# Nanobody design review: a Streptomyces glyoxalase-like domain-containing protein

Target, a glyoxalase-like domain-containing protein from Streptomyces: MDISDDGPELAPEWRDAGHNVCGILRGHGVSAVAELFVRAGWRSDSSSWEGYEVQTRWCRVELDPLDRAETLLNGVVDPGRLDVLASLLSRFGVGFVLELYDESGGLLREVTG

Starting nanobody, numbered sequentially: EVQLVESGGGLVQAGESLRLSCAASGSNFIFFTMGWYRQPPGKQREGVAAIFRRRTTAYAESVKGRFAISKANAKNTVYLQMNSLRPEDTAVYYCKVNFGFDSYWGQGTQVTVSS

The predicted pose of the binder on its target:
Amino acid sequence: MDISDDGPELAPEWRDAGHNVCGILRGHGVSAVAELFVRAGWRSDSSSWEGYEVQTRWCRVELDPLDRAETLLNGVVDPGRLDVLASLLSRFGVGFVLELYDESGGLLREVTG
Amino acid sequence: EVQLVESGGGLVQAGESLRLSCAASGSNFIFFTMGWYRQPPGKQREGVAAIFRRRTTAYAESVKGRFAISKANAKNTVYLQMNSLRPEDTAVYYCKVNFGFDSYWGQGTQVTVSS
Repeated sequence: MDISDDGPELAPEWRDAGHNVCGILRGHGVSAVAELFVRAGWRSDSSSWEGYEVQTRWCRVELDPLDRAETLLNGVVDPGRLDVLASLLSRFGVGFVLELYDESGGLLREVTG
Repeated sequence: EVQLVESGGGLVQAGESLRLSCAASGSNFIFFTMGWYRQPPGKQREGVAAIFRRRTTAYAESVKGRFAISKANAKNTVYLQMNSLRPEDTAVYYCKVNFGFDSYWGQGTQVTVSS
């Protein structure tokens, strides 16, 4: 199933930032997770690796399938909005572990739900 | 440029073990997530295992308890220990890493498990 939808793109101030967030999403497969992001108003594009790229103005992440019920997340997030992302995942009913890193690779925050 | 070299594949009997390695090269390389994927004959690629920089791990249900992912940061190497191998584990195994703005794939190493 290919989940694609138009939506906002990552704001210019984050487009040159390296990846600073990674995580594991549990309870749903990758297509279901992408659909939940689309329902929340995010842009979604399918990838050549059976995954999706979802984005909004402050976050752009790749969603990679691990199995039927687990999805890997990697990308860039406005560090000040990590709690907004975590709240959204909670509203999706998705279990998660998110790790936020600084530019030198130091762990800034770990958030679970 | 990141280059990934997988090794350790081969032909084994059901019930035996193999250890795959994926060595990453390139200056200023930082791993956030590394993982193993596999493509069984005539099927699409599927996830096997992933490991985060803080060593949190995740596994596909079909391999839990049999496979173990680990890494050696000083060697920029991720490993997949595959125990109790079954014929359905037969596949080309690919290493994947995520860093910077991109993800990178290795060339693959064949694992064949005969009954």

All structures and binding effects were computed, not measured.

## CDR2 and the CDR3 backbone

The first variant, F52Y/T56N, changed CDR2. Binder Phe52 had rested against target Cys22, Gly23, Ile24, Leu72 and Glu99, while Thr56 had grazed Ile24 and Glu99. With both substitutions applied, predicted binding was reduced. The variant could not be placed reliably on the target. Tyrosine's hydroxyl may have been unwelcome on this largely nonpolar patch, but T56N could also have been responsible.

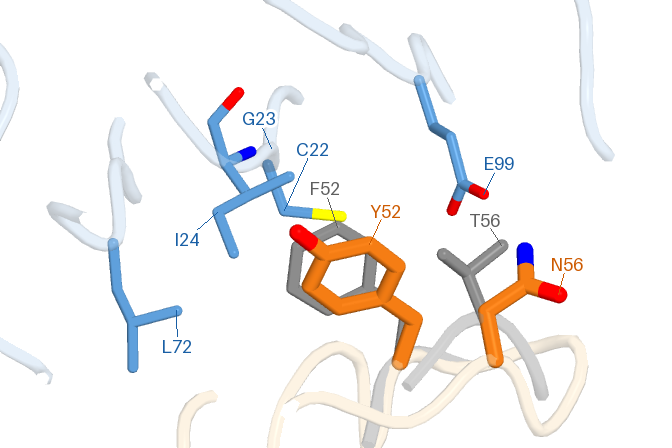
F52Y/T56N, with old side chains in gray, new ones in orange, and target Cys22, Gly23, Ile24, Leu72 and Glu99 in blue. Throughout, dashed lines are the polar contacts of just the one model drawn; a bond that most other predictions lack is treated as absent in the text.

G100S replaced a CDR3 glycine that had shared a backbone hydrogen bond with target His19. Computed affinity stayed close to that of the parent sequence, the best design so far, which was retained. Serine made the same bond, suggesting room for a small side chain, although binder Gln44 lost its hydrogen bond to target Glu50.

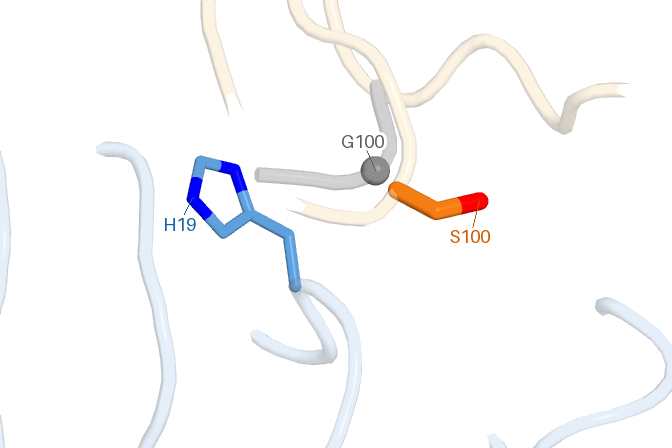
G100S beside target His19.

T33S/G100P changed that glycine along with CDR1 Thr33, which had hydrogen-bonded to target Asn74. The prediction called for weaker binding, and no dependable pose emerged. Proline lacks an amide hydrogen and restricts the backbone, so it may have disrupted the pairing with target His19, though its effect was not isolated.

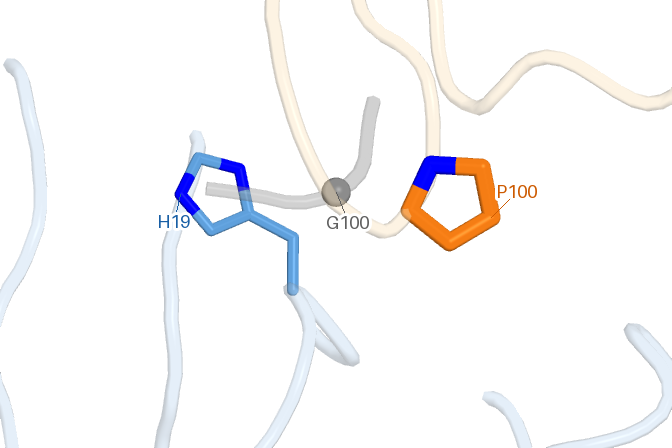
G100P near target His19, with the variant laid onto the earlier design's pose.

R54T shortened a CDR2 arginine that had lain against target Glu99 and Leu107. With R54T applied, predicted binding was enhanced, and the substitution was carried forward. Thr54 kept both contacts, hydrogen-bonded to Glu99 and also reached target Tyr101. A compact hydroxyl-bearing residue probably fitted better than a flexible arginine, which had formed no salt bridge with the glutamate.

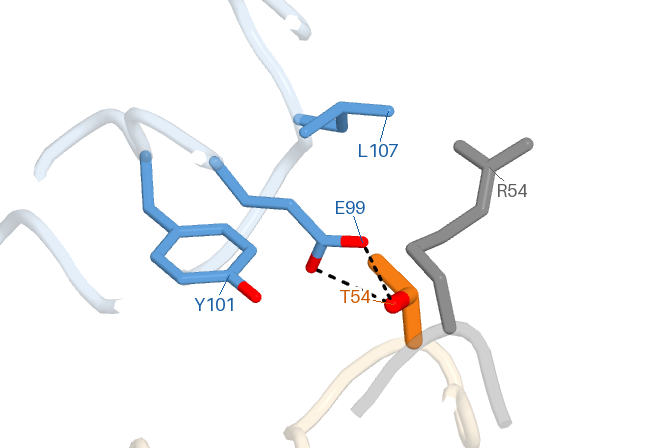
R54T with target Glu99, Tyr101 and Leu107.

R53K/T54D replaced that threonine and binder Arg53, which had leaned on target Tyr101 and Gly105 and hydrogen-bonded to the Gly105 backbone. Computed affinity fell far below that of the parent sequence, and the binding pose was uncertain. Aspartate would have brought a negative charge beside target Glu99, and lysine may have failed to reproduce arginine's contacts.

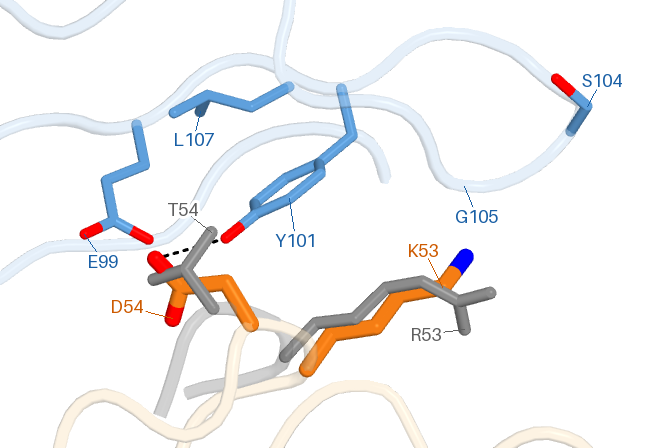
R53K/T54D with target Glu99, Tyr101, Ser104, Gly105 and Leu107.

A50Y/R53S enlarged binder Ala50, which had touched target Leu72, and shortened the arginine beside target Tyr101 and Gly105. The pair was predicted to reduce binding. Tyr50 still met Leu72, but Ser53 only brushed the arginine's partners and lacked its hydrogen bond. That loss was a plausible cause, although tyrosine's bulk may have contributed.

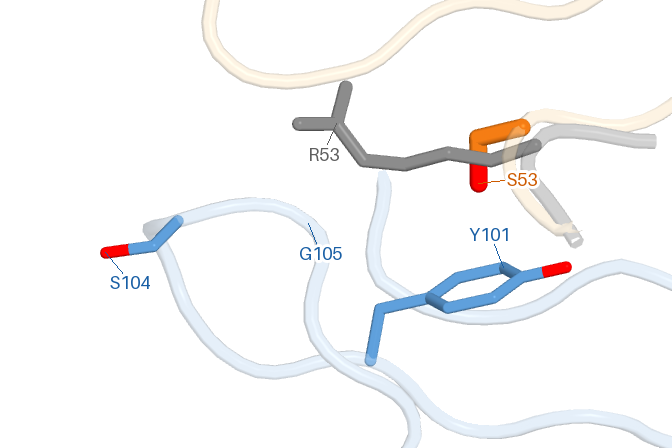
R53S with target Tyr101, Ser104 and Gly105.

F52K put a charge where binder Phe52 had covered target Cys22, Gly23, Ile24 and Glu99. With lysine in place, predicted binding was greatly reduced, and no reliable pose was found. The cost of burying a charge on this patch probably outweighed any attraction to Glu99.

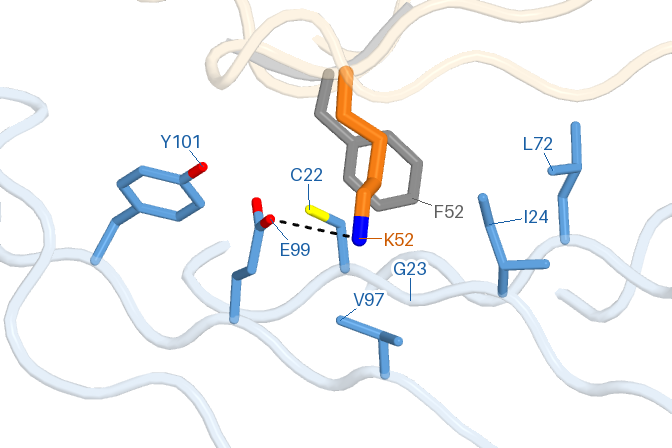
F52K with target Cys22, Gly23, Ile24, Leu72, Val97, Glu99 and Tyr101.

## CDR3 and the acidic strand

G100Q/S103K changed binder Gly100, by then only lightly touching target Gly18 and His19, and Ser103, which had hydrogen-bonded to target Glu62. Computed affinity improved, and this variant became the parent sequence.

Lys103 formed salt bridges with target Glu62 and Asp64, while Gln100 hydrogen-bonded with His19 through both its own backbone and the histidine's. Binder Tyr37 gained a hydrogen bond to the target Pro65 backbone, and Ile30 and Phe32 reached target Gly105, although binder Asn98 left target Asn74. Matching the acidic strand with a positive charge was a likely benefit, but neither substitution was tested alone.

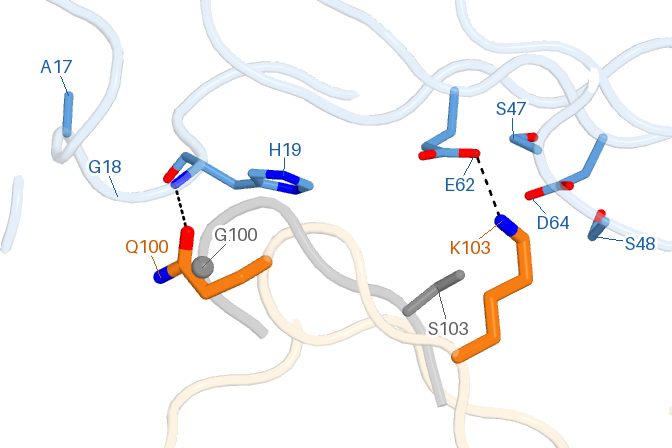
G100Q/S103K with target Ala17, Gly18, His19, Ser47, Ser48, Glu62 and Asp64.

## CDR1, position 58 and the CDR3 side chains

F32I removed a CDR1 ring that had rested on target Tyr101 and Gly105. The prediction was for weaker binding. Ile32 kept Tyr101 and met target His19, Asn20 and Cys22, but left Gly105, and binder Tyr37 lost its bond to target Pro65. A flat ring may have suited Tyr101 better than a branched side chain, even one with more neighbors.

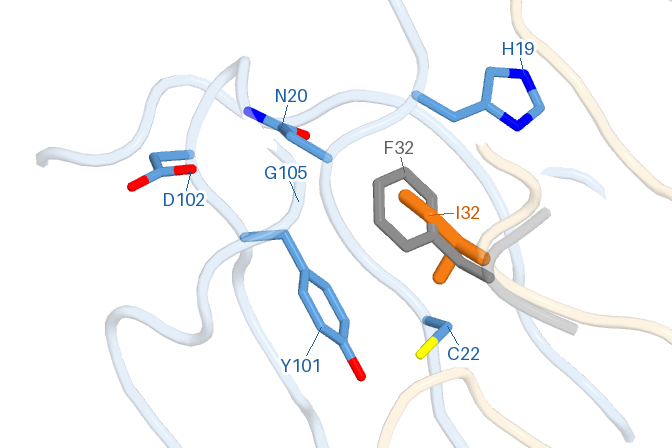
F32I with target His19, Asn20, Cys22, Tyr101, Asp102 and Gly105.

A58D added a charge at a CDR2 alanine that had touched target Ile24. With A58D applied, modelled binding was reduced. Asp58 contacted target Ile24 and Leu66 and formed a salt bridge with Arg26, but also sat near target Glu70. Repulsion there, and the lost backbone bond between binder Gly47 and target Leu66, may have outweighed the salt bridge.

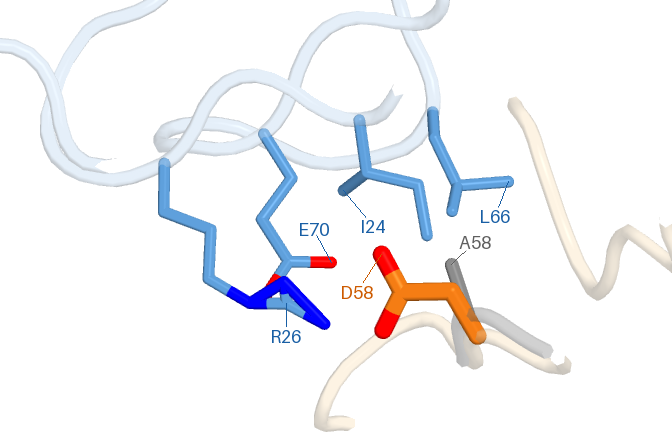
A58D with target Ile24, Arg26, Leu66 and Glu70.

I30T/F32I altered two CDR1 residues: Ile30 had lain against target Ser104 and Gly105, and Phe32 against Tyr101 and Gly105. Computed affinity declined from the parent sequence. Thr30 only skimmed that loop, while Ile32 met target His19, Cys22 and Tyr101. Because F32I alone had also been unfavorable, the cost of I30T remained unclear.

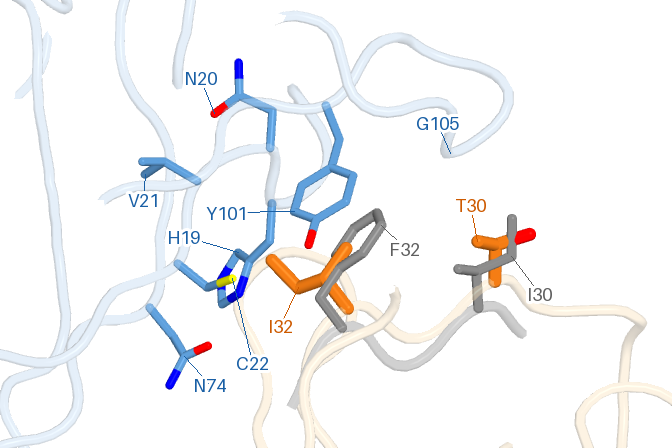
I30T/F32I with target His19, Asn20, Val21, Cys22, Asn74, Tyr101 and Gly105.

I30T/F101V paired the same Ile30 substitution with a smaller residue for CDR3 Phe101, whose ring had contacted target His19, Arg60 and Glu62. The prediction called for much weaker binding. Thr30 made no lasting contact, Val101 only grazed target Asp16 through His19, and binder Lys103 lost its salt bridge to target Asp64. The ring may have helped hold CDR3 against the acidic strand, though I30T could have shared the blame.

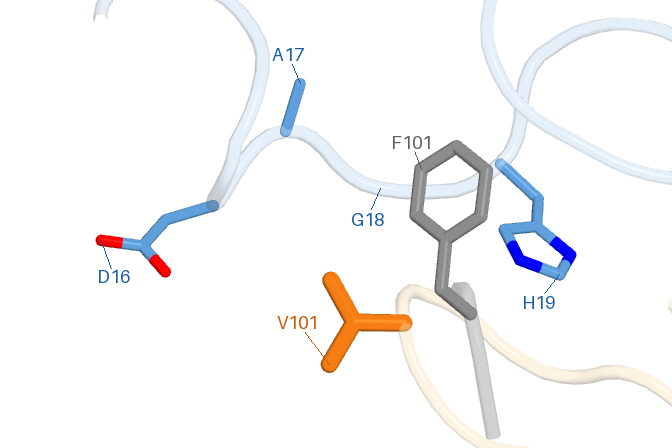
F101V with target Asp16, Ala17, Gly18 and His19, the old binder laid onto the new pose.

A58L/N98D changed binder Ala58, beside target Ile24, and binder Asn98, which had hydrogen-bonded to target Asp64. With the pair applied, predicted binding was reduced. Leu58 still touched Ile24, whereas Asp98 lay against target Asn74 without the bond to Asp64, and CDR1 withdrew from target Gly105. An acid near Asp64 was probably unfavorable, and leucine's bulk may have shifted the binder.

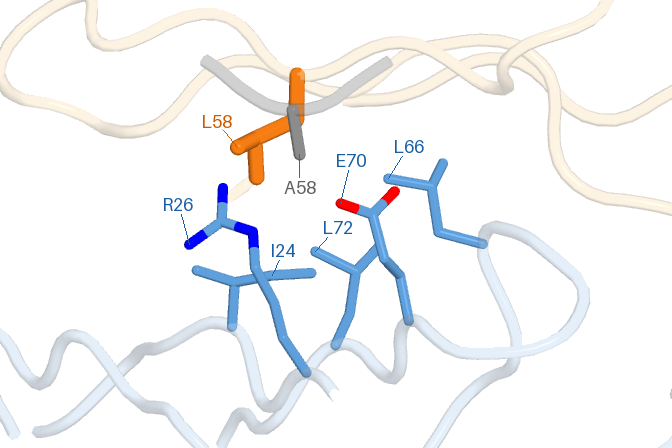
A58L with target Ile24, Arg26, Leu66, Glu70 and Leu72.

I30L/A58V made conservative changes at binder Ile30, on target Ser104 and Gly105, and Ala58, on target Ile24. Computed affinity fell below that of the parent sequence. Leu30 kept only Ser104 and Val58 added target Leu66, while binder Thr54 lost target Tyr101 and binder Tyr37 lost its bond to Pro65. Small changes of shape may have unsettled the wider fit, but their effects could not be separated.

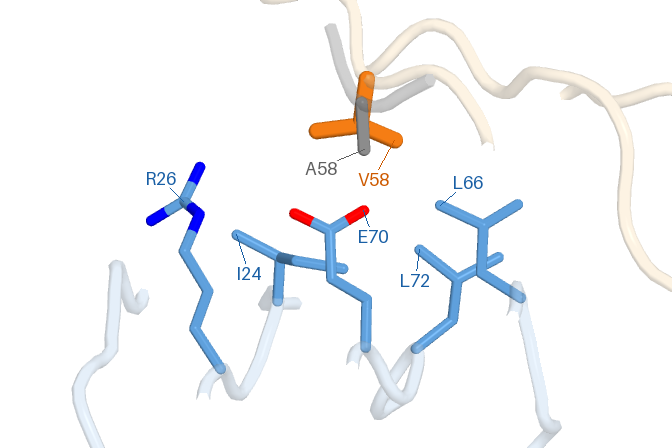
A58V with target Ile24, Arg26, Leu66, Glu70 and Leu72.

## Packing against the target's strands

F52H exchanged the binder ring over target Cys22, Gly23, Ile24 and Glu99 for a smaller, polar one. It was predicted to reduce binding sharply. His52 touched the same residues, so its contacts did not explain the drop, though binder Phe32 lost target Gly105 and Phe101 lost target Glu62. Stripping water from histidine's nitrogens without supplying hydrogen-bond partners was a likely cost.

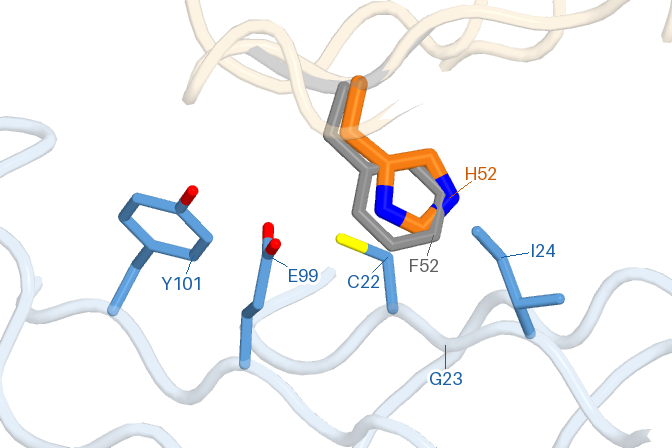
F52H with target Cys22, Gly23, Ile24, Glu99 and Tyr101.

A50S added a hydroxyl to the binder alanine facing target Leu72. With A50S applied, modelled binding was reduced. Ser50 kept that contact, while binder Ala60 and Phe101 lost target Asp67 and Arg60, respectively. A polar group probably made a poorer neighbor for leucine than alanine's methyl.

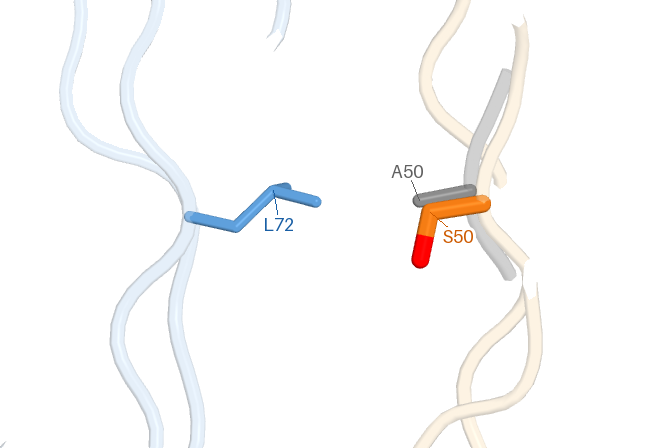
A50S beside target Leu72.

F52I placed a branched aliphatic residue where binder Phe52 had met target Cys22, Gly23, Ile24 and Glu99. Computed affinity was about level with the parent sequence, which was retained. Ile52 kept all but Gly23, and binder Ala50 and Thr56 gained contacts as others around target Ser104 and Gly105 were lost. Nonpolar character appeared to matter more here than aromaticity.

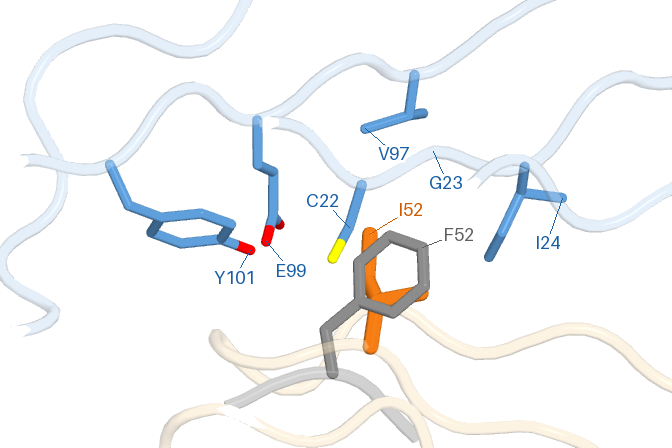
F52I with target Cys22, Gly23, Ile24, Val97, Glu99 and Tyr101.

F52L/F101W replaced the same phenylalanine and enlarged the CDR3 ring lying on target His19, Arg60 and Glu62. The prediction was for stronger binding, and both substitutions were kept. Leu52 contacted target Gly23, Ile24 and Glu99, and Trp101 added target Gly75 to the old ring's partners. Binder Phe32 picked up target Asn20 and Cys22 as CDR1 left Ser104 and Gly105. Leucine probably preserved the nonpolar packing while the indole covered more surface, but neither could be credited alone.

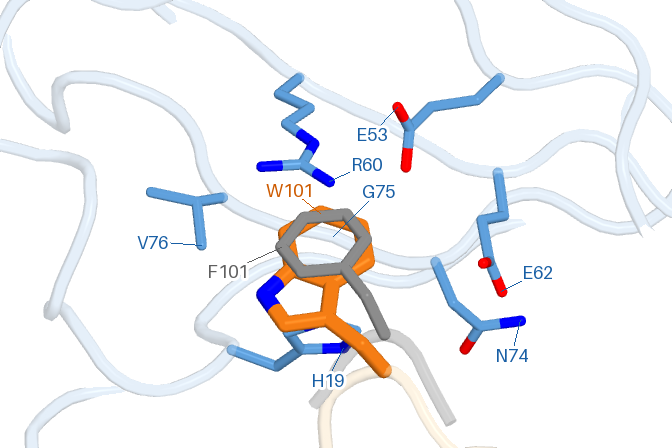
F101W with target His19, Glu53, Arg60, Glu62, Asn74, Gly75 and Val76.

## The whole interface

The best design carried F52L/R54T/G100Q/F101W/S103K. It was predicted to bind far better than the starting nanobody, and its interface was modelled with confidence.

Final sequence: EVQLVESGGGLVQAGESLRLSCAASGSNFIFFTMGWYRQPPGKQREGVAAILRTRTTAYAESVKGRFAISKANAKNTVYLQMNSLRPEDTAVYYCKVNFQWDKYWGQGTQVTVSS

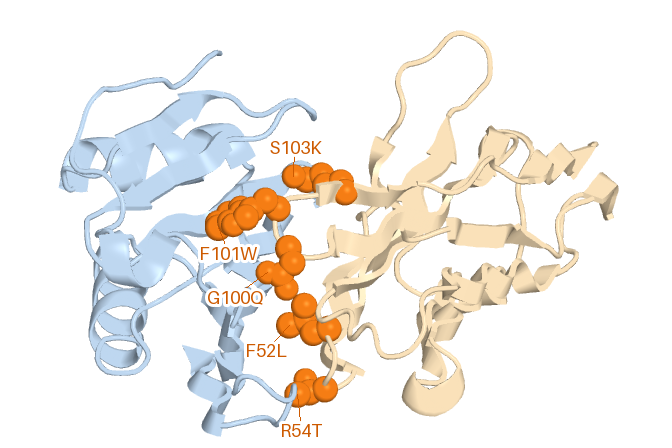
The final complex, with the target in pale blue, the binder in pale orange and side chains that differ from the start as orange spheres.

In CDR2, the predictions favored a nonpolar residue at position 52, whether phenylalanine, isoleucine or leucine, against target Ile24. They also favored threonine at 54 to hydrogen-bond with target Glu99, and keeping Arg53 against target Tyr101 and Gly105. No variant that replaced binder Ala50 or Ala58 matched its parent sequence. In CDR1, phenylalanine was preferred to isoleucine at 32.

In CDR3, the favored combination was glutamine at 100 beside target His19, a large aromatic at 101, and Lys103 joining Lys96 opposite the strand bearing target Glu62 and Asp64. These preferences came from paired substitutions and were less certain individually. Binder Thr33 bonded to target Asn74, and framework Tyr37, Arg45, Gly47, Ala60, Glu61 and Trp105 met target Trp49 and Pro65 through Asp67, although the framework was never varied.

The predictions argued against charged or polar residues at binder position 52, a hydroxyl at 50 and an acid at 58. More tentatively, they disfavored acids at 54 and 98 near the target's own carboxylates, proline at 100, and smaller side chains at 53 and 101.